Client: How does this antibody Fv sit on the ascorbate-specific PTS system EIIA component from Bacillota?

Target: MLEELVNTEDIELGLQTNDWEDAIRKSSRRLLEKGAIEQRYVESMIDVVKETGPYFVLGNHIALAHTRPENGATKLGMSFTTLNPPIEFGSENFDPIKLIITFSATDSKAHLLVMSELASILSDEEILEELFRSKTEEAFLSTLINALDE

Starting design: VH: QVQLVQSGAEVKKPGSSVKVSCKASGGNLRGYTDGWVRQAPGQGLEWVGSVITDDGTANYARKFQGRVTITADKSSNIAYMELTSLRFEDTAVYYCARSHPLFQPYPDDPIPLIFDVWGQGTTVTVSS VL: QSALTQPPSASGSPGQSVTISCTGTYNDVEWVNRVSWYQQHAGKVPKLMIFEADIRHSGVPDRFSGSKSGNTASLTVSGLQAEDEADYYCSSYDPSSKTLVFGGGTKLTVL

Backbone model:
Amino acid sequence: MLEELVNTEDIELGLQTNDWEDAIRKSSRRLLEKGAIEQRYVESMIDVVKETGPYFVLGNHIALAHTRPENGATKLGMSFTTLNPPIEFGSENFDPIKLIITFSATDSKAHLLVMSELASILSDEEILEELFRSKTEEAFLSTLINALDE
Amino acid sequence: QVQLVQSGAEVKKPGSSVKVSCKASGGNLRGYTDGWVRQAPGQGLEWVGSVITDDGTANYARKFQGRVTITADKSSNIAYMELTSLRFEDTAVYYCARSHPLFQPYPDDPIPLIFDVWGQGTTVTVSS
Amino acid sequence: QSALTQPPSASGSPGQSVTISCTGTYNDVEWVNRVSWYQQHAGKVPKLMIFEADIRHSGVPDRFSGSKSGNTASLTVSGLQAEDEADYYCSSYDPSSKTLVFGGGTKLTVL
């Protein structure tokens, strides 16, 4: 599933941003351009963080930027954005964030299937460090795909 | 790759206590749930209880309430299950297992207990 | 809570399909949506196969499938192979009691 969902056009390396809100907006551009999410989906993600805190900060310097599909998800989509410099989201134990994974799904089954594939990757610090150090979108994608085959 | 490594086999007398440890390698994400499942000889799987690693919230199967304590030390990434007032019927293999935080899609969803990683098991024998 | 009921055994020949049922007595059909299936070979630890009734865990062959109908969840193993011989357990989370229940297990024999 994940291997078919992501190509080099869905990867952006070394994004410069002003703060966490700017990071969410800029990292959402790929899914907006593909029509996978509407602008209100981006606003929903920001509003939830403001109201409840950075719930999608996962640990290991990763945020999984997403919200409920009724807030503007129109198809399954995923993008990967590395941040340079890393950004504070307000999580005392898991800041700063080096990687934003922006995700949309229209149903819970597709959501959980993709999360099942991501689970092993996001738990492996060696794979994550290689992703963080990637210099090209092709190298990032290769590391990601190879991790899925293991 | 998350791996769960449990403490070694225990032989205990009735009325005593046992504390089994479970160390996770890797898995530094927010919101893991560590569960304990036992299996008596020739029998099926039986859930004992679980703990949410972030805040220490624990839930237990009714038959173990009052005799079991399940805890997590997040700084060391070790979970513990302590069972007291041991009986012969408590002889079993005790597994720790871990439910990945990504199985909870949204924070207001119920926390699922979907155990995708299992420890090797710890044999506890209660004999006089 | 009521126990989840599984047949104690099931069998099939190589290449055939076998279905293992998991039946609850709940009036609330939501428990069926929360069913997981675990495989356990003799002397080995359990392995997650299916969760959320029909989602295949990463790395599980597509000949393993889950389904649900009414008060019953089912695990189907198609194209049966010798290594599929194992015990299979269903489980479900009960949000009202915040507890997990396993079924009694089904020993699958490959003939």

Consultant: Numbering each chain sequentially, heavy CDR-H3 reaches from the target's H66–P69 loop to the helix carrying H111 and A119. Heavy CDR-H1 lies against L58–N60 and L122–E125, while light CDR-L2 covers K109–S116. All structures and binding effects here are a model's predictions, not measurements.

Client: True or false: heavy R to E at position 30, F to Y at position 103 and P to L at position 105 together favor binding.

Consultant: False; predicted binding is about unchanged. Heavy E30 loses arginine's hydrogen bonds to the target's P54 and V57 backbone but keeps its own backbone bond to L58. Heavy Y103 still touches S116, and heavy L105 adds S108. The starting design remains the parent sequence.

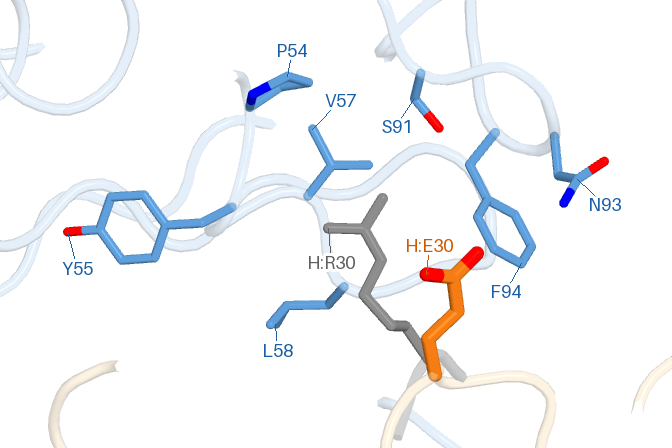
Heavy R to E at position 30, old side chain gray and new orange, with target P54, V57, L58 and F94 in blue. Throughout, dashed lines are the polar contacts of just the one model drawn; the description keeps to bonds found in a majority of the models.

Client: Heavy L to F at position 29, P to L at position 105 and P to H at position 112: tighter, looser or the same?

Consultant: Tighter, by prediction, so this becomes the parent sequence. Heavy F29 puts a larger hydrophobic group against target L58, N60 and L122, heavy L105 again reaches S108, and heavy H112 makes no lasting contact. No single replacement can take the credit.

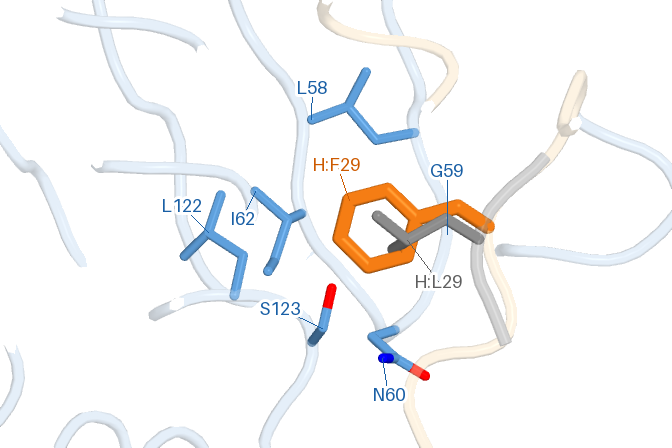
Heavy L to F at position 29, near target L58, N60 and L122.

Client: After heavy Y to V at position 106 and D to Q at position 108, does binding go down?

Consultant: Yes, it is predicted to fall sharply. Heavy Y106 lies across target H66, T67, R68 and H111, hydrogen-bonding to the last, whereas valine reaches only R68. Heavy position 108 just grazes R68 either way, so the missing ring is the likelier cause.

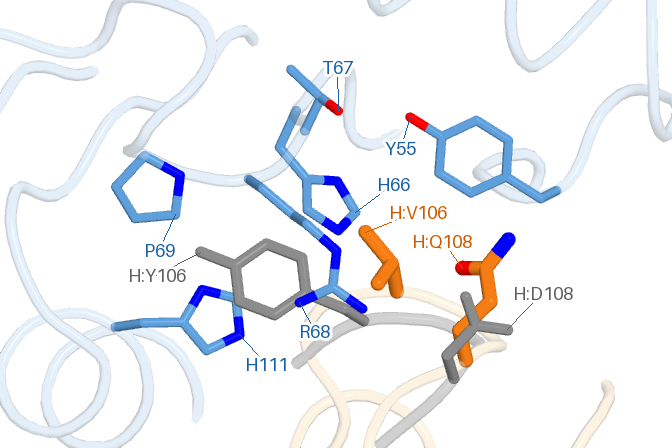
Heavy Y to V at position 106 and D to Q at position 108, near target H66–P69 and H111.

Client: Do heavy H to M at position 100 and Y to Q at position 106 make the binder stickier?

Consultant: No, far less sticky in the model. Heavy Q106 also keeps only target R68. Heavy M100 trades A119 and a hydrogen bond to S123 for S116, while heavy L102 leaves L58 and M115. Either replacement could be responsible.

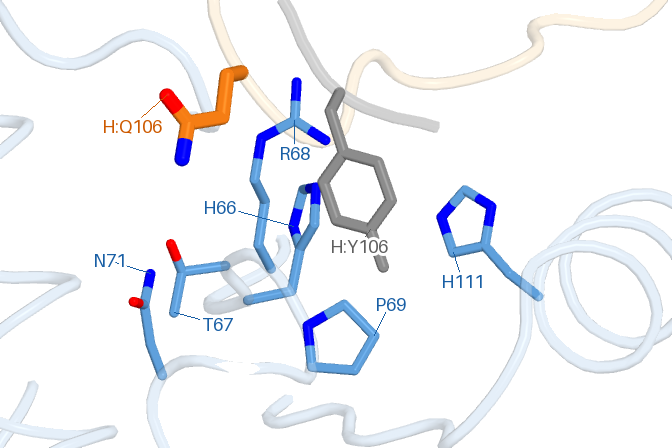
Heavy Y to Q at position 106, near target H66, R68 and H111.

Client: True or false: light F to P at position 51 favors binding.

Consultant: False; it is predicted to weaken binding. This framework phenylalanine rests on target S116, and proline makes no steady contact. New hydrogen bonds from light H57 and S58 to S116 apparently fail to compensate.

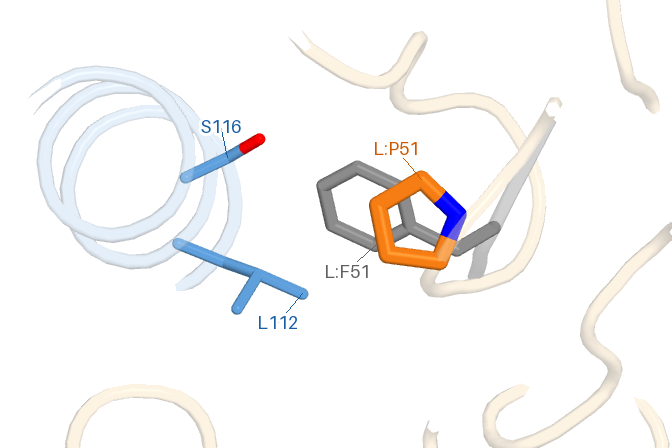
Light F to P at position 51, near target L112 and S116.

Client: What is the verdict on heavy G to F at position 26?

Consultant: Predicted binding is tighter. Glycine only skims target S123 and E125, while the ring lies against both and reaches L128, probably covering surface that was unused. Heavy V2 and N28 also gain backbone hydrogen bonds to target S123 and N60, respectively. This is the new parent sequence.

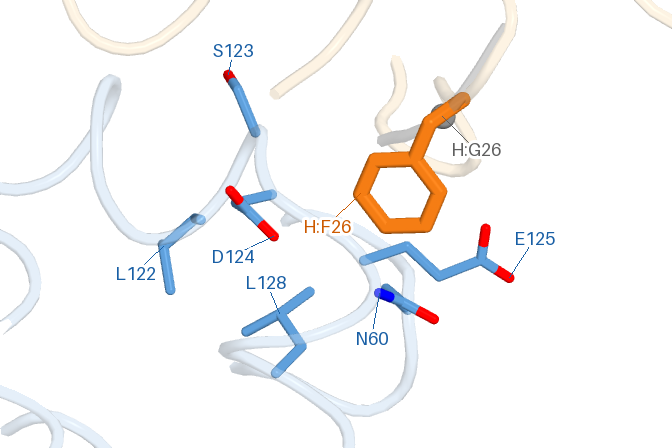
Heavy G to F at position 26, near target S123, E125 and L128.

Client: Does binding drop with heavy F to T at position 29, L to V at position 102 and Y to F at position 106?

Consultant: Yes, the modelled binding drops. Heavy T29 keeps target L58 but loses G59, N60 and L122. Heavy V102 loses L58 and L118, and heavy F106 loses H111. All three side chains shrink, so reduced coverage is a plausible cause.

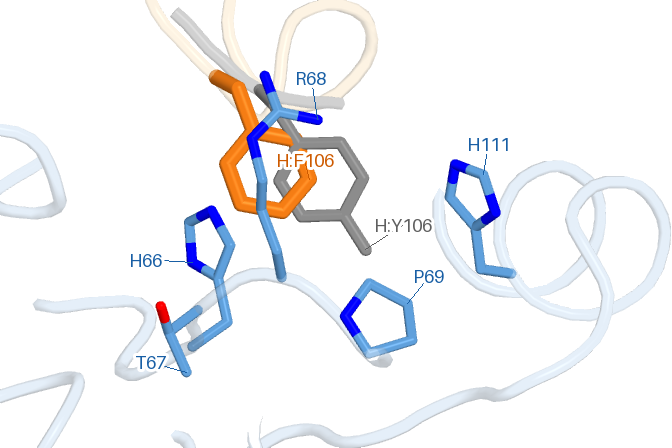
Heavy Y to F at position 106, near target H66, R68 and H111.

Client: Is it stickier with heavy L to R at position 105 and light D to S at position 54?

Consultant: Yes, it is predicted to be stickier, and both enter the parent sequence. Heavy R105 keeps the backbone bond to target H66 and the contacts with H111 and L112, and adds S108. Arginine's long stem can rest on nonpolar surface while its tip stays solvated. Light S54 exchanges a salt bridge to K109 for a hydrogen bond, and light S58 engages S116 and E117. Their separate contributions are unresolved.

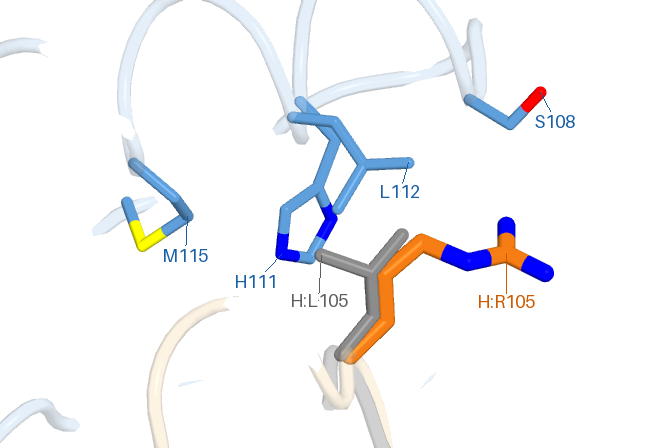
Heavy L to R at position 105, near target S108, H111 and L112.

Client: True or false: heavy R to F at position 105 favors binding.

Consultant: False; the predicted loss is large. The ring leaves target S108 and L112 for the target's L64, F103 and M115. Heavy Y106 loses H111, and light S58 loses S116 and E117. Entering that hydrophobic patch may unsettle the neighboring contacts.

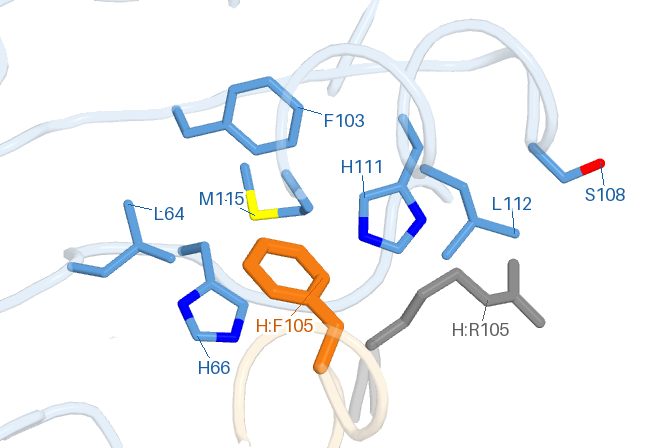
Heavy R to F at position 105, near target L64, F103, L112 and M115.

Client: Light F to L at position 51: tighter, looser or the same?

Consultant: About the same, by prediction. Phenylalanine now touches target L112 and S116, and leucine retains L112. A hydrophobic side chain that reaches this helix seems sufficient. The parent sequence keeps phenylalanine.

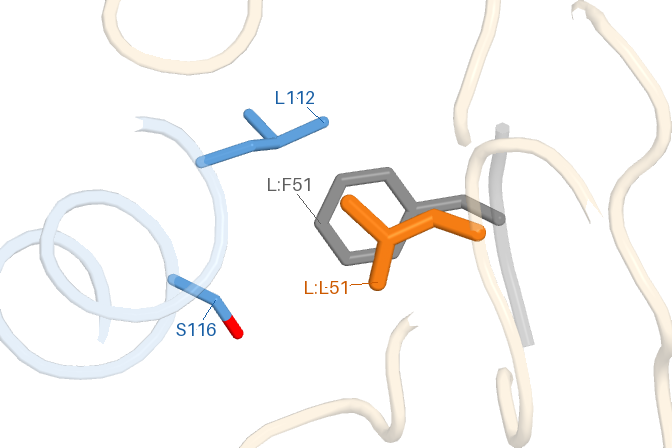
Light F to L at position 51, near target L112 and S116.

Client: Does binding go down after heavy G to Q at position 27, light F to V at position 51 and light E to L at position 52?

Consultant: Yes, steeply in the model. Light V51 loses target L112 and S116, though light L52 keeps its own contact with L112. Heavy position 27 shifts from brushing N60 to brushing F94, and nearby heavy F26 loses L128. Either chain could account for the decline.

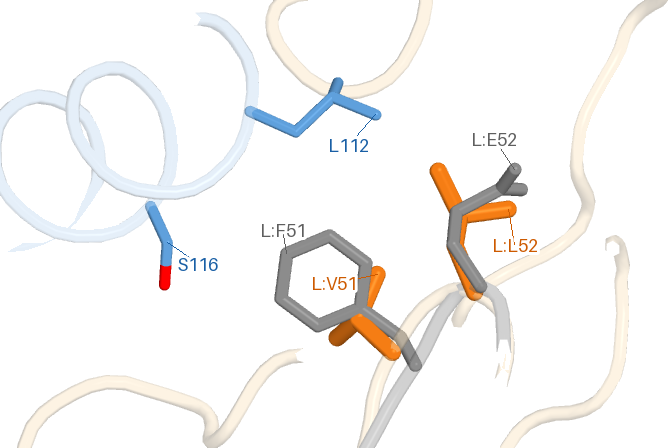
Light F to V at position 51 and E to L at position 52, near target L112 and S116.

Client: Do heavy H to V at position 100, heavy D to E at position 108 and light F to I at position 51 make it stickier?

Consultant: No, it is expected to be much less sticky. Heavy E108 preserves the salt bridge to target R68, but heavy V100 hardly reaches A119, and light I51 loses L112 and S116. Valine and isoleucine branch close to the backbone, which may suit these sites poorly.

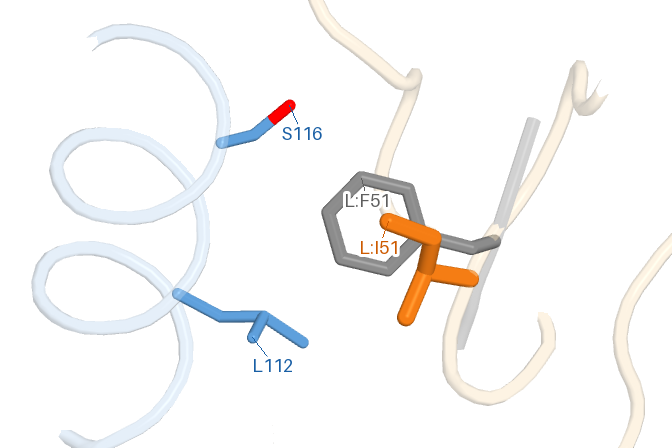
Light F to I at position 51, near target L112 and S116.

Client: True or false: heavy R to K at position 105 with light S to T at position 54 favors binding.

Consultant: False; predicted binding stays roughly level, and the parent sequence stands. Lysine, also long and positive, keeps target H66, H111 and L112 and hydrogen-bonds to S108. Light T54 loses the hydrogen bond to K109, which suggests that bond is dispensable.

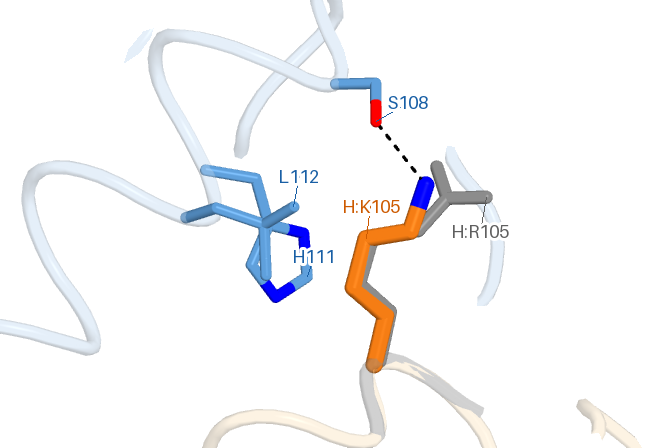
Heavy R to K at position 105, near target S108, H111 and L112.

Client: Your verdict on heavy R to Q at position 105 with Y to W at position 106?

Consultant: Much looser, by prediction. Heavy Q105 hydrogen-bonds to target S108 but loses the backbone bond to H66, and light S58 leaves S116 and E117. Heavy W106 keeps tyrosine's contacts and adds P69, so a broader ring does not guarantee a gain.

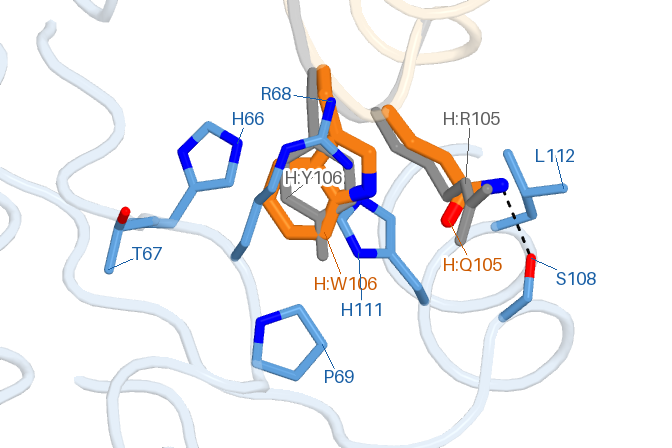
Heavy R to Q at position 105 and Y to W at position 106, near target H66–P69, S108 and H111.

Client: Does binding fall with heavy N to A at position 28 and H to L at position 100?

Consultant: Yes, the predicted fall is large, and the binder shifts on the target. Heavy A28 loses the backbone bond to target N60, and heavy L100 moves from A119 to S116. Heavy L102 leaves L58 and M115, as it does with methionine at 100, so histidine may help position the loop.

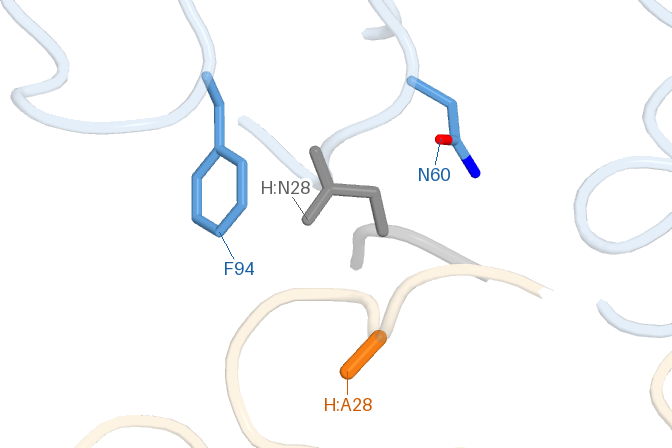
Heavy N to A at position 28, near target N60 and F94.

Client: Is it stickier with heavy R to I at position 105 and D to G at position 109?

Consultant: No, far less sticky in the model. Like phenylalanine, isoleucine moves toward the target's L64, F103 and M115, here abandoning S108, H111 and L112. Heavy G109 also forfeits a salt bridge to R68. Both losses may matter.

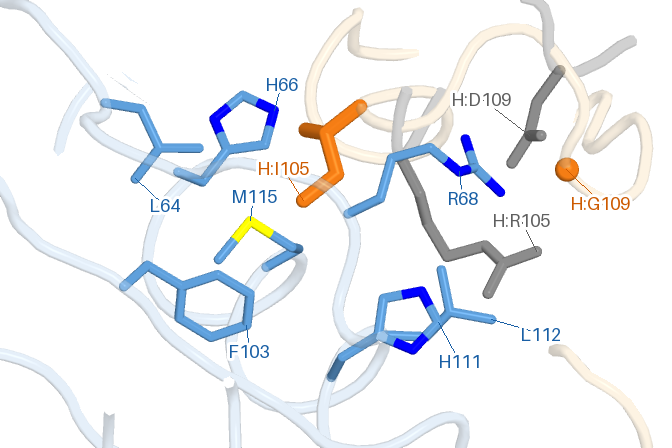
Heavy R to I at position 105 and D to G at position 109, near target L64, R68, F103 and M115.

Client: True or false: heavy F to K at position 26, heavy R to Q at position 105 and light S to Y at position 58 favor binding.

Consultant: False; predicted binding is far weaker. Heavy K26 forms a salt bridge with target D124 but gives up the ring's spread over S123–E125 and L128, and the backbone bonds from heavy V2 and N28 disappear. Heavy Q105 keeps its bond to H66 this time, and light Y58 gains hydrogen bonds to the L148 and D149 backbone. Losing the ring is a plausible cause, though it is not isolated.

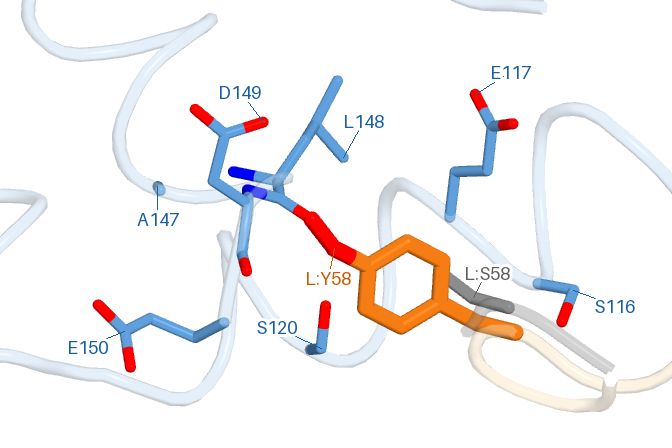
Light S to Y at position 58, near target S116, E117, L148 and D149.

Client: Which design comes out best overall?

Consultant: The parent sequence from the eighth trial, predicted to bind far better than the start. It carries heavy F26, F29, R105 and H112, plus light S54.

Final design: VH: QVQLVQSGAEVKKPGSSVKVSCKASFGNFRGYTDGWVRQAPGQGLEWVGSVITDDGTANYARKFQGRVTITADKSSNIAYMELTSLRFEDTAVYYCARSHPLFQRYPDDPIHLIFDVWGQGTTVTVSS VL: QSALTQPPSASGSPGQSVTISCTGTYNDVEWVNRVSWYQQHAGKVPKLMIFEASIRHSGVPDRFSGSKSGNTASLTVSGLQAEDEADYYCSSYDPSSKTLVFGGGTKLTVL

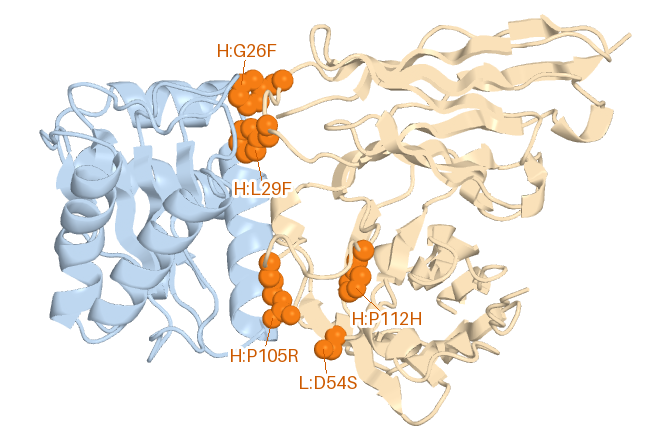
The final complex, with the target pale blue, the binder pale orange and side chains differing from the start as orange spheres.

Client: What does this target want from a binder?

Consultant: The predictions favor large hydrophobic side chains in heavy CDR-H1: F26 over the target's S123–L128 stretch, the one gain isolated to a single replacement, and F29 against L58 and L122. In heavy CDR-H3, they favor H100 on A119, L102 against L58 and M115, and Y106 spanning H66–R68 and H111, with acidic residues at 108 and 109 facing R68. Heavy position 105 does best with a long, positive arginine or lysine along S108, H111 and L112. Light position 51 suits phenylalanine or leucine reaching L112.

They disfavor phenylalanine at heavy 105 and proline at light 51. With less certainty, because the replacements come in combinations, they also argue against isoleucine or glutamine at heavy 105, valine or isoleucine at light 51, replacing heavy H100 or Y106, and shrinking heavy residues 26, 29 or 102.